Client: The target is a DUF6461 domain-containing protein from an unclassified Streptomyces, possibly just one domain of it.

Target sequence: MDVQFIYREFGMAAFTLAPTTPEDLLHHLGVAQAAAVSNILSDLHDEEAGFLAARAVSPDWSIAIETNGETGWIGCTSHLMQALSERCGTVYSTCFTDEDARLLIARDGGILFGLDIHTGNRWGHSDDEAIDEQLAQVGFHLGSLRAMDPRLKDMRTIDRTDVAFAAVSGHTLNSCLGVTGWIGGVAQR

Starting minibinder: SRRRRFLRRKVRYHERALSIAERVIRSPPPTEEPERFFGPNFTEEDAARLRANLERARARLAAA

Predicted starting complex, target first:
Amino acid sequence: MDVQFIYREFGMAAFTLAPTTPEDLLHHLGVAQAAAVSNILSDLHDEEAGFLAARAVSPDWSIAIETNGETGWIGCTSHLMQALSERCGTVYSTCFTDEDARLLIARDGGILFGLDIHTGNRWGHSDDEAIDEQLAQVGFHLGSLRAMDPRLKDMRTIDRTDVAFAAVSGHTLNSCLGVTGWIGGVAQR
Amino acid sequence: SRRRRFLRRKVRYHERALSIAERVIRSPPPTEEPERFFGPNFTEEDAARLRANLERARARLAAA
Repeated sequence: MDVQFIYREFGMAAFTLAPTTPEDLLHHLGVAQAAAVSNILSDLHDEEAGFLAARAVSPDWSIAIETNGETGWIGCTSHLMQALSERCGTVYSTCFTDEDARLLIARDGGILFGLDIHTGNRWGHSDDEAIDEQLAQVGFHLGSLRAMDPRLKDMRTIDRTDVAFAAVSGHTLNSCLGVTGWIGGVAQR
Repeated sequence: SRRRRFLRRKVRYHERALSIAERVIRSPPPTEEPERFFGPNFTEEDAARLRANLERARARLAAA
């Protein structure tokens, strides 16, 4: 399973990357009882809004995925990311539809950085220009939609999203995805 | 079909996002629901973009 397959099959998704276990990640996103997922693709296709699945990316990092955004993206919710970041460190999230995508970074209980990938609009409380430089190196010129590298403008939304996500997190979405090791459940809210 | 199912999910995503956006512009809500769909400082220009996305999603669903 890779990001191109997710885009083709679902057309929308959200991802949350955090330096903790899959169980802890899902718990803080509102999944009270996570269970092993035997077929991740079947569950993502059939599950109701609020279903999240997570897996370990490395010993220190886990990723959660959502593909049914009818009630919005739980893993891209600022207050949940803030709370998670108080526990475990820096939390990254991103989401997309056909035309819309955003990127969020939370640290120490605050939103460090937010970006609308389509418009280049940014928010957050970071004075740290390192994030701006990381994004500029891959063609995102914040505050200027028209200054964006033309090759990025011609990309599909998911491809631009993965470029931005990798630039700030050091992880590509493809490096986080696989067919095994998933746990999941429906978030309570 | 699977394709029609996710196209319906996209339509509902944009419908809900737009409904919330229209309320936020007129009277900012105290709830957490808007954060699930969009960032802060949501404007009428952003709502117009969501409306266009909704119309495109509806057209694709109808053609499927």

Consultant: All structures and effects discussed here are a model's predictions, unverified by measurement.

Client: What's the likely effect of R36E with R49G?

Consultant: Likely a loss in binding. The mutations reverse a charge in the binder's helix 2 and remove one in helix 3. Neither design docks convincingly, so contacts can't explain the loss. The starting design remains the incumbent, our best so far.

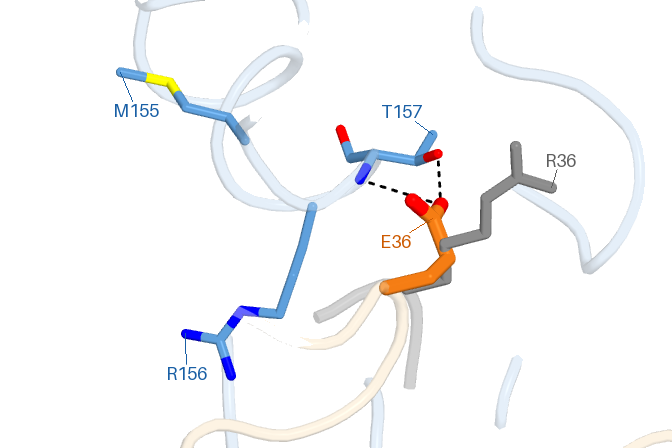
R36E near target M155, R156 and T157, with the old binder overlaid on the new pose; close-ups show old side chains gray, new ones orange and target residues blue. Each close-up shows one of several predicted models, with close polar atoms joined by dashes; the text counts only contacts that most of the models share.

Client: Is R9Q expected to keep, gain or lose binding?

Consultant: Likely to keep it. The glutamine, in helix 1, rests against target E70, but the arginine has no reliable placement for comparison. The incumbent stays.

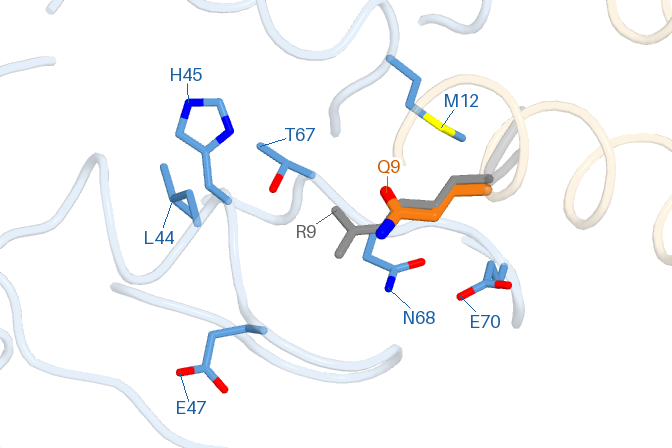
R9Q with target L44, H45, T67 and E70.

Client: Should R5Q with R16Q be considered a gain-of-binding variant?

Consultant: No, predicted binding is neutral. Helix 1 gives up two positive charges. Q5 hydrogen-bonds to the backbone of target H45 and Q16 grazes target E70, without displacing the incumbent.

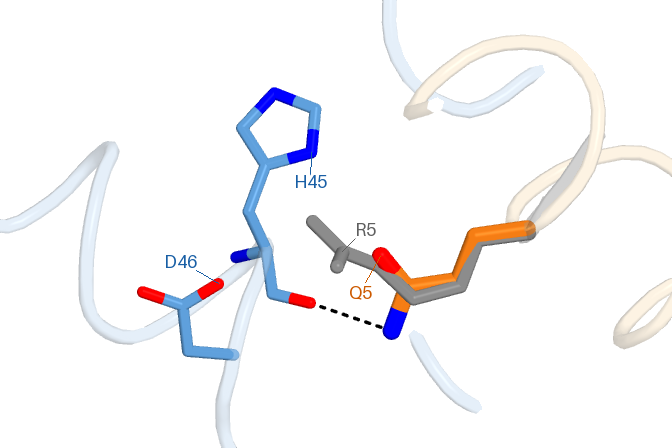
R5Q with target H45 and D46.

Client: Would F6L, R9G and Y13F together make the binder better?

Consultant: Probably not; it looks worse. Helix 1 loses an aromatic ring, a charge and a hydroxyl, and gains a glycine, which tends to loosen helices. With docking uncertain, I can't single out a cause.

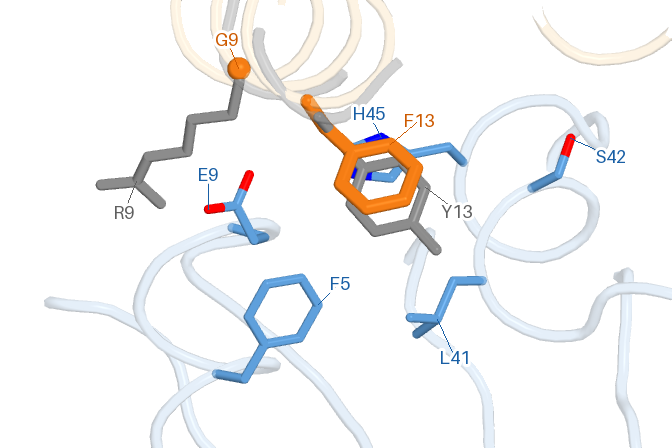
Y13F and R9G near target F5, E9 and H45, with the old binder overlaid on the new pose.

Client: What's the likely effect of R5Y?

Consultant: Likely no real change. The tyrosine lies against target E47, but neither this ring nor the earlier glutamine improves on arginine, suggesting position 5 is tolerant.

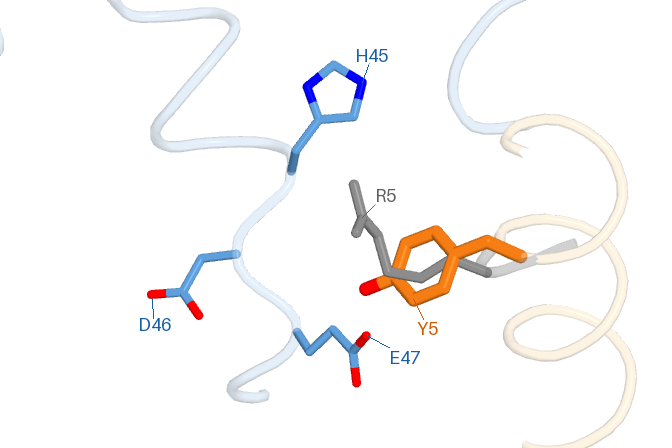
R5Y with target H45, D46 and E47.

Client: Is K10Q expected to keep, gain or lose binding?

Consultant: Likely to keep it. Removing this helix 1 charge leaves the binder's placement unresolved, so we learn little about the lysine. The starting design stays.

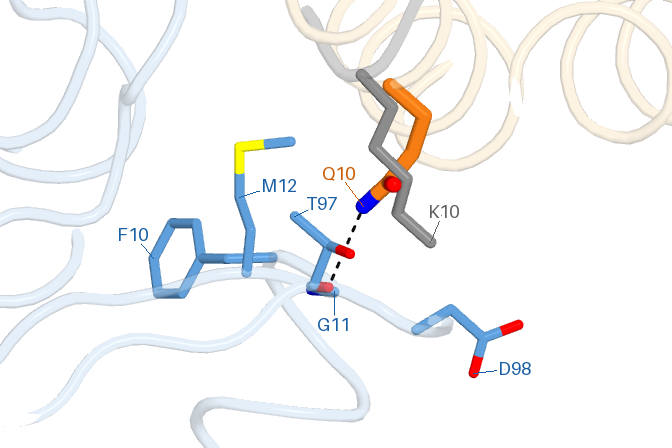
K10Q with target M12, T97 and D98.

Client: Should R12E, Y13H and R49L be considered a gain-of-binding combination?

Consultant: No, it is predicted to lose binding. It reverses a charge and shrinks a ring in helix 1, and makes a helix 3 position hydrophobic. There are no trustworthy contacts to explain the drop.

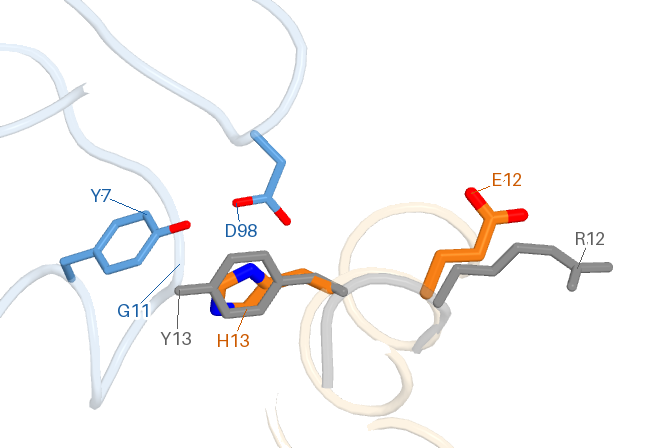
Y13H and R12E near target Y7, G11 and D98, with the old binder overlaid on the new pose.

Client: Would P28G make the binder better?

Consultant: Probably, yes, and it becomes the incumbent. The binder now has a credible docked position, although G28, in the loop after helix 1, makes no lasting contact with the target. Replacing rigid proline with flexible glycine may let the helices settle into place.

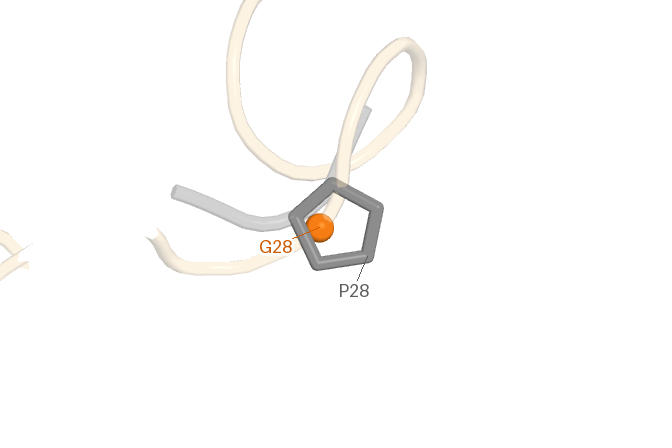
P28G, with no target residue close enough to draw.

Client: What's the likely effect of Y13R?

Consultant: Likely a large loss in binding. The incumbent's Y13 nestles among target M12, G69, W73 and T97, and with arginine the docking becomes uncertain. This largely nonpolar patch probably suits a flat ring better than a flexible, charged chain.

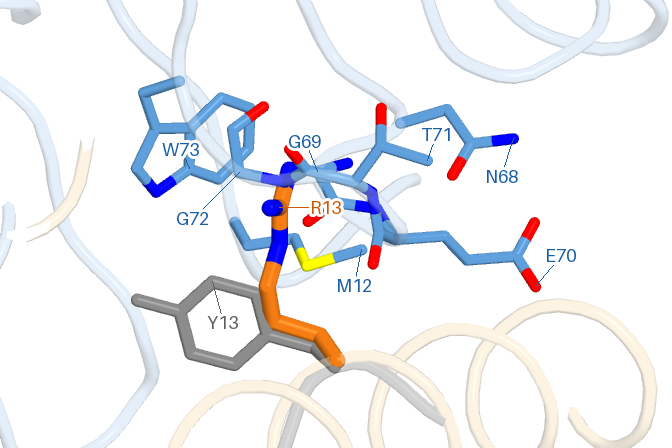
Y13R overlaid on the earlier pose, with target M12, G69 and W73.

Client: Is the E35K, P40V and N53R variant expected to keep, gain or lose binding?

Consultant: Likely to lose a great deal. In the incumbent, E35 in helix 2 hydrogen-bonds to target H79 and the backbone of S78 and H79. Loop residue P40 leans on target W123, and N53 in helix 3 hydrogen-bonds to target D100. The variant has no dependable placement, and any of the three mutations could be responsible.

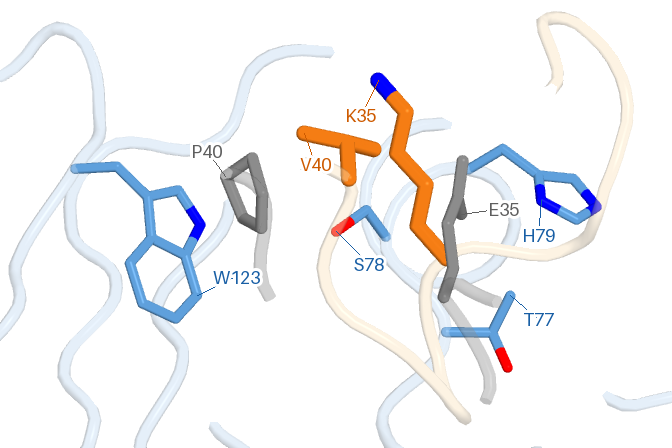
E35K and P40V overlaid on the earlier pose, with target S78, H79 and W123.

Client: Should E35L alone be considered a gain-of-binding variant?

Consultant: No, it is predicted to lose binding, and its docking is unclear. Leucine's side chain can't accept hydrogen bonds from target S78 and H79, which suggests this site needs glutamate's polar tip more than its bulk.

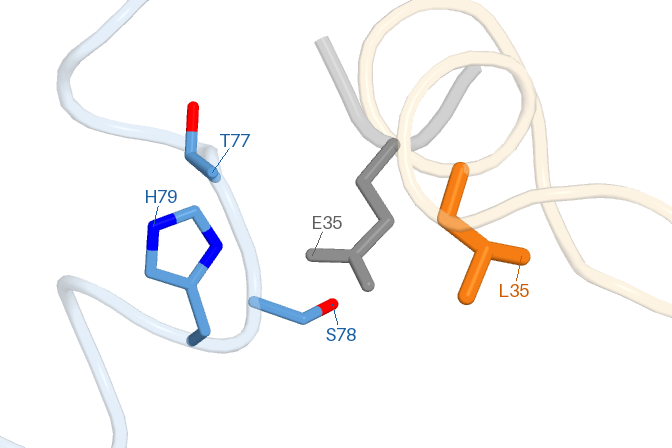
E35L with target T77, S78 and H79.

Client: Would R12Q make the binder better?

Consultant: Probably not; it looks worse. The binder's R12 lies along target E70 and forms a salt bridge with it. Neutral glutamine can't supply that pairing, which plausibly explains why the pose becomes unreliable. The P28G design stays.

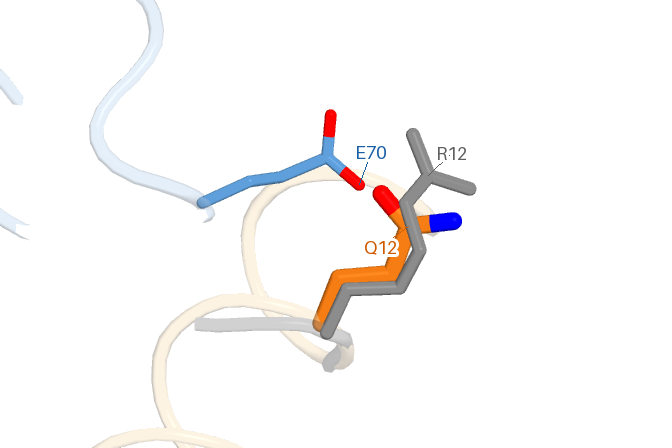
R12Q overlaid on the earlier pose, with target E70.

Client: What's the likely effect of H14Y with A52R?

Consultant: Likely a large gain in binding, making this the incumbent. In helix 1, H14 only brushes target T97, whereas the longer tyrosine sits against it and hydrogen-bonds to target D98. Position 52, in helix 3, has no persistent contact before or after.

Nearby, the binder's N53 switches its hydrogen bond from target D100 to E99, and its R49 meets E99. Binder R56 and R60 lose salt bridges to target E99 and D98. Tyrosine's reach is an attractive explanation, but neither mutation appears alone.

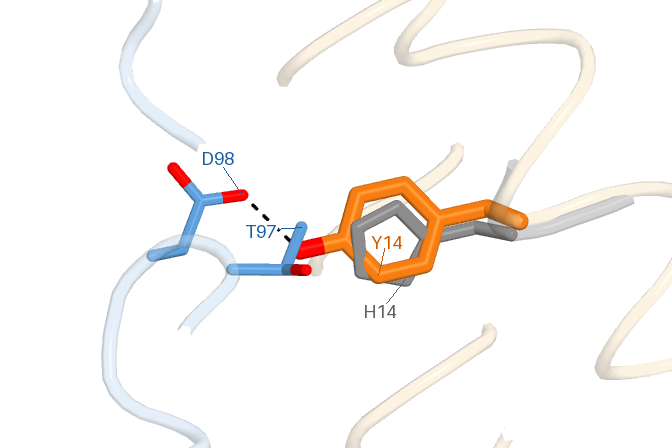
H14Y with target T97 and D98.

Client: Is the I20V, P34A and L50V variant expected to keep, gain or lose binding?

Consultant: Likely to gain binding, and it takes over as incumbent. There is one mutation in each helix. None of the new residues holds a target contact, and only L50 had even a faint one, with target D100.

The effect seems indirect, perhaps a reseating of the helices. The binder's R9 now meets target F10, Y13 hydrogen-bonds to target W73, and Y14 reaches target M12. Meanwhile R2 leaves target H45, and R9 leaves target E47 and N68.

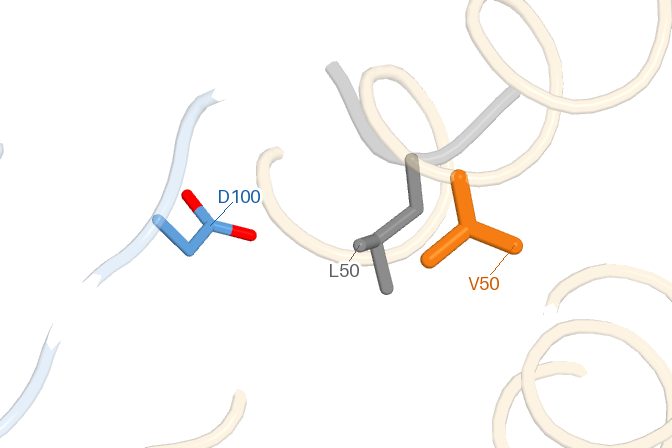
L50V with target D100.

Client: Should G28N, P40V and N53H be considered a gain-of-binding combination?

Consultant: No, it is predicted to lose binding heavily, with no convincing pose. It replaces the helpful loop glycine, the proline against target W123, and the asparagine bonded to target E99. Both designs containing P40V fare badly, but both also change N53, so the blame can't be assigned.

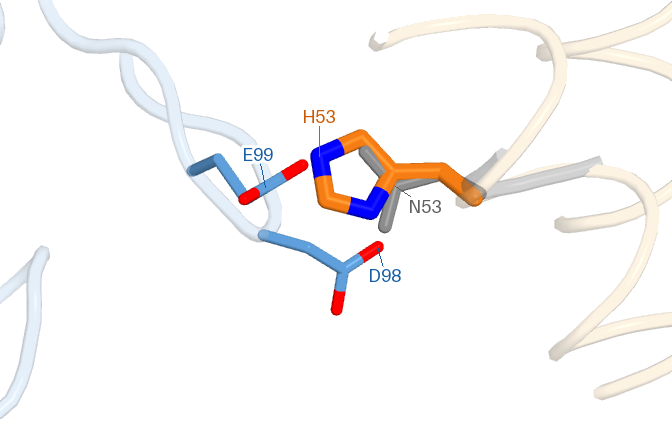
N53H overlaid on the earlier pose, with target D98 and E99.

Client: Would R12Y, F38M and N53A together make the binder better?

Consultant: Probably not; it looks much worse. Y12 still touches target E70 but loses the salt bridge, and A53 touches target E99 without the hydrogen bond. Position 38 skims target R102 either way. The binder's R9 also loses its hold on target F10 and L44, while Y14 trades target M12 for T97. The lost polar pairings are plausible causes, consistent with R12Q, though neither is isolated here.

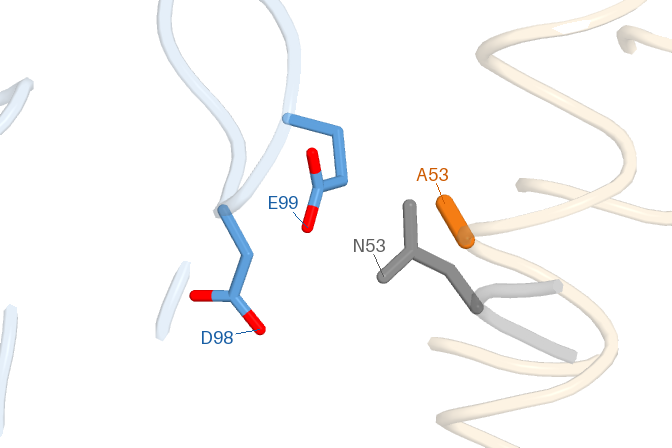
N53A with target D98 and E99.

Client: Which design is best overall?

Consultant: The one carrying H14Y, I20V, P28G, P34A, L50V and A52R. It is predicted to bind far better than the start, with a confidently modelled interface.

Final sequence: SRRRRFLRRKVRYYERALSVAERVIRSGPPTEEAERFFGPNFTEEDAARVRRNLERARARLAAA

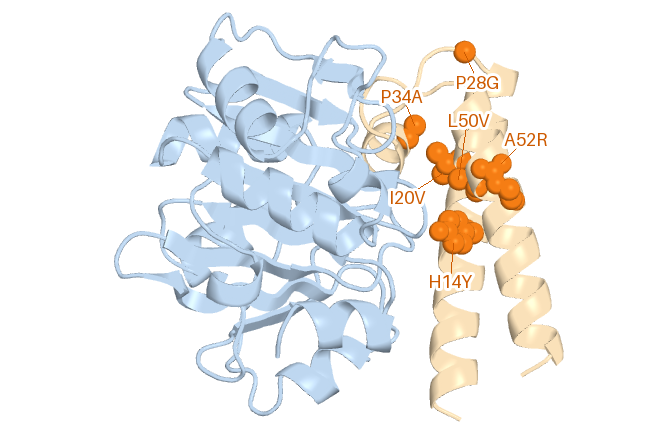
The final complex, with the target pale blue, the binder pale orange and side chains differing from the start as orange spheres.

Client: What does this target want from a binder?

Consultant: The predictions favor aromatic rings and positive charges along helix 1. Y13 fits against target M12 and W73, and R12 pairs with target E70; single mutations support both. Y14 and K10 engage target D98, and F6 covers target E9 through G11.

In helix 2, they favor a hydrogen-bond acceptor, E35, beside target S78. Binder R36 and F37 lie along the target loop around T71 and G72, and the following P40 and N41 rest on target W123. Helix 3 meets an acidic patch with positive charges and a hydrogen-bond donor: R49 pairs with target D100, while R52, in this final model, and N53 engage target E99. Of these, only E35 is changed in isolation.

Away from the interface, they favor glycine over proline at 28. They argue against arginine at 13, neutralizing R12 and leucine at 35, and more tentatively against replacing P40 or N53.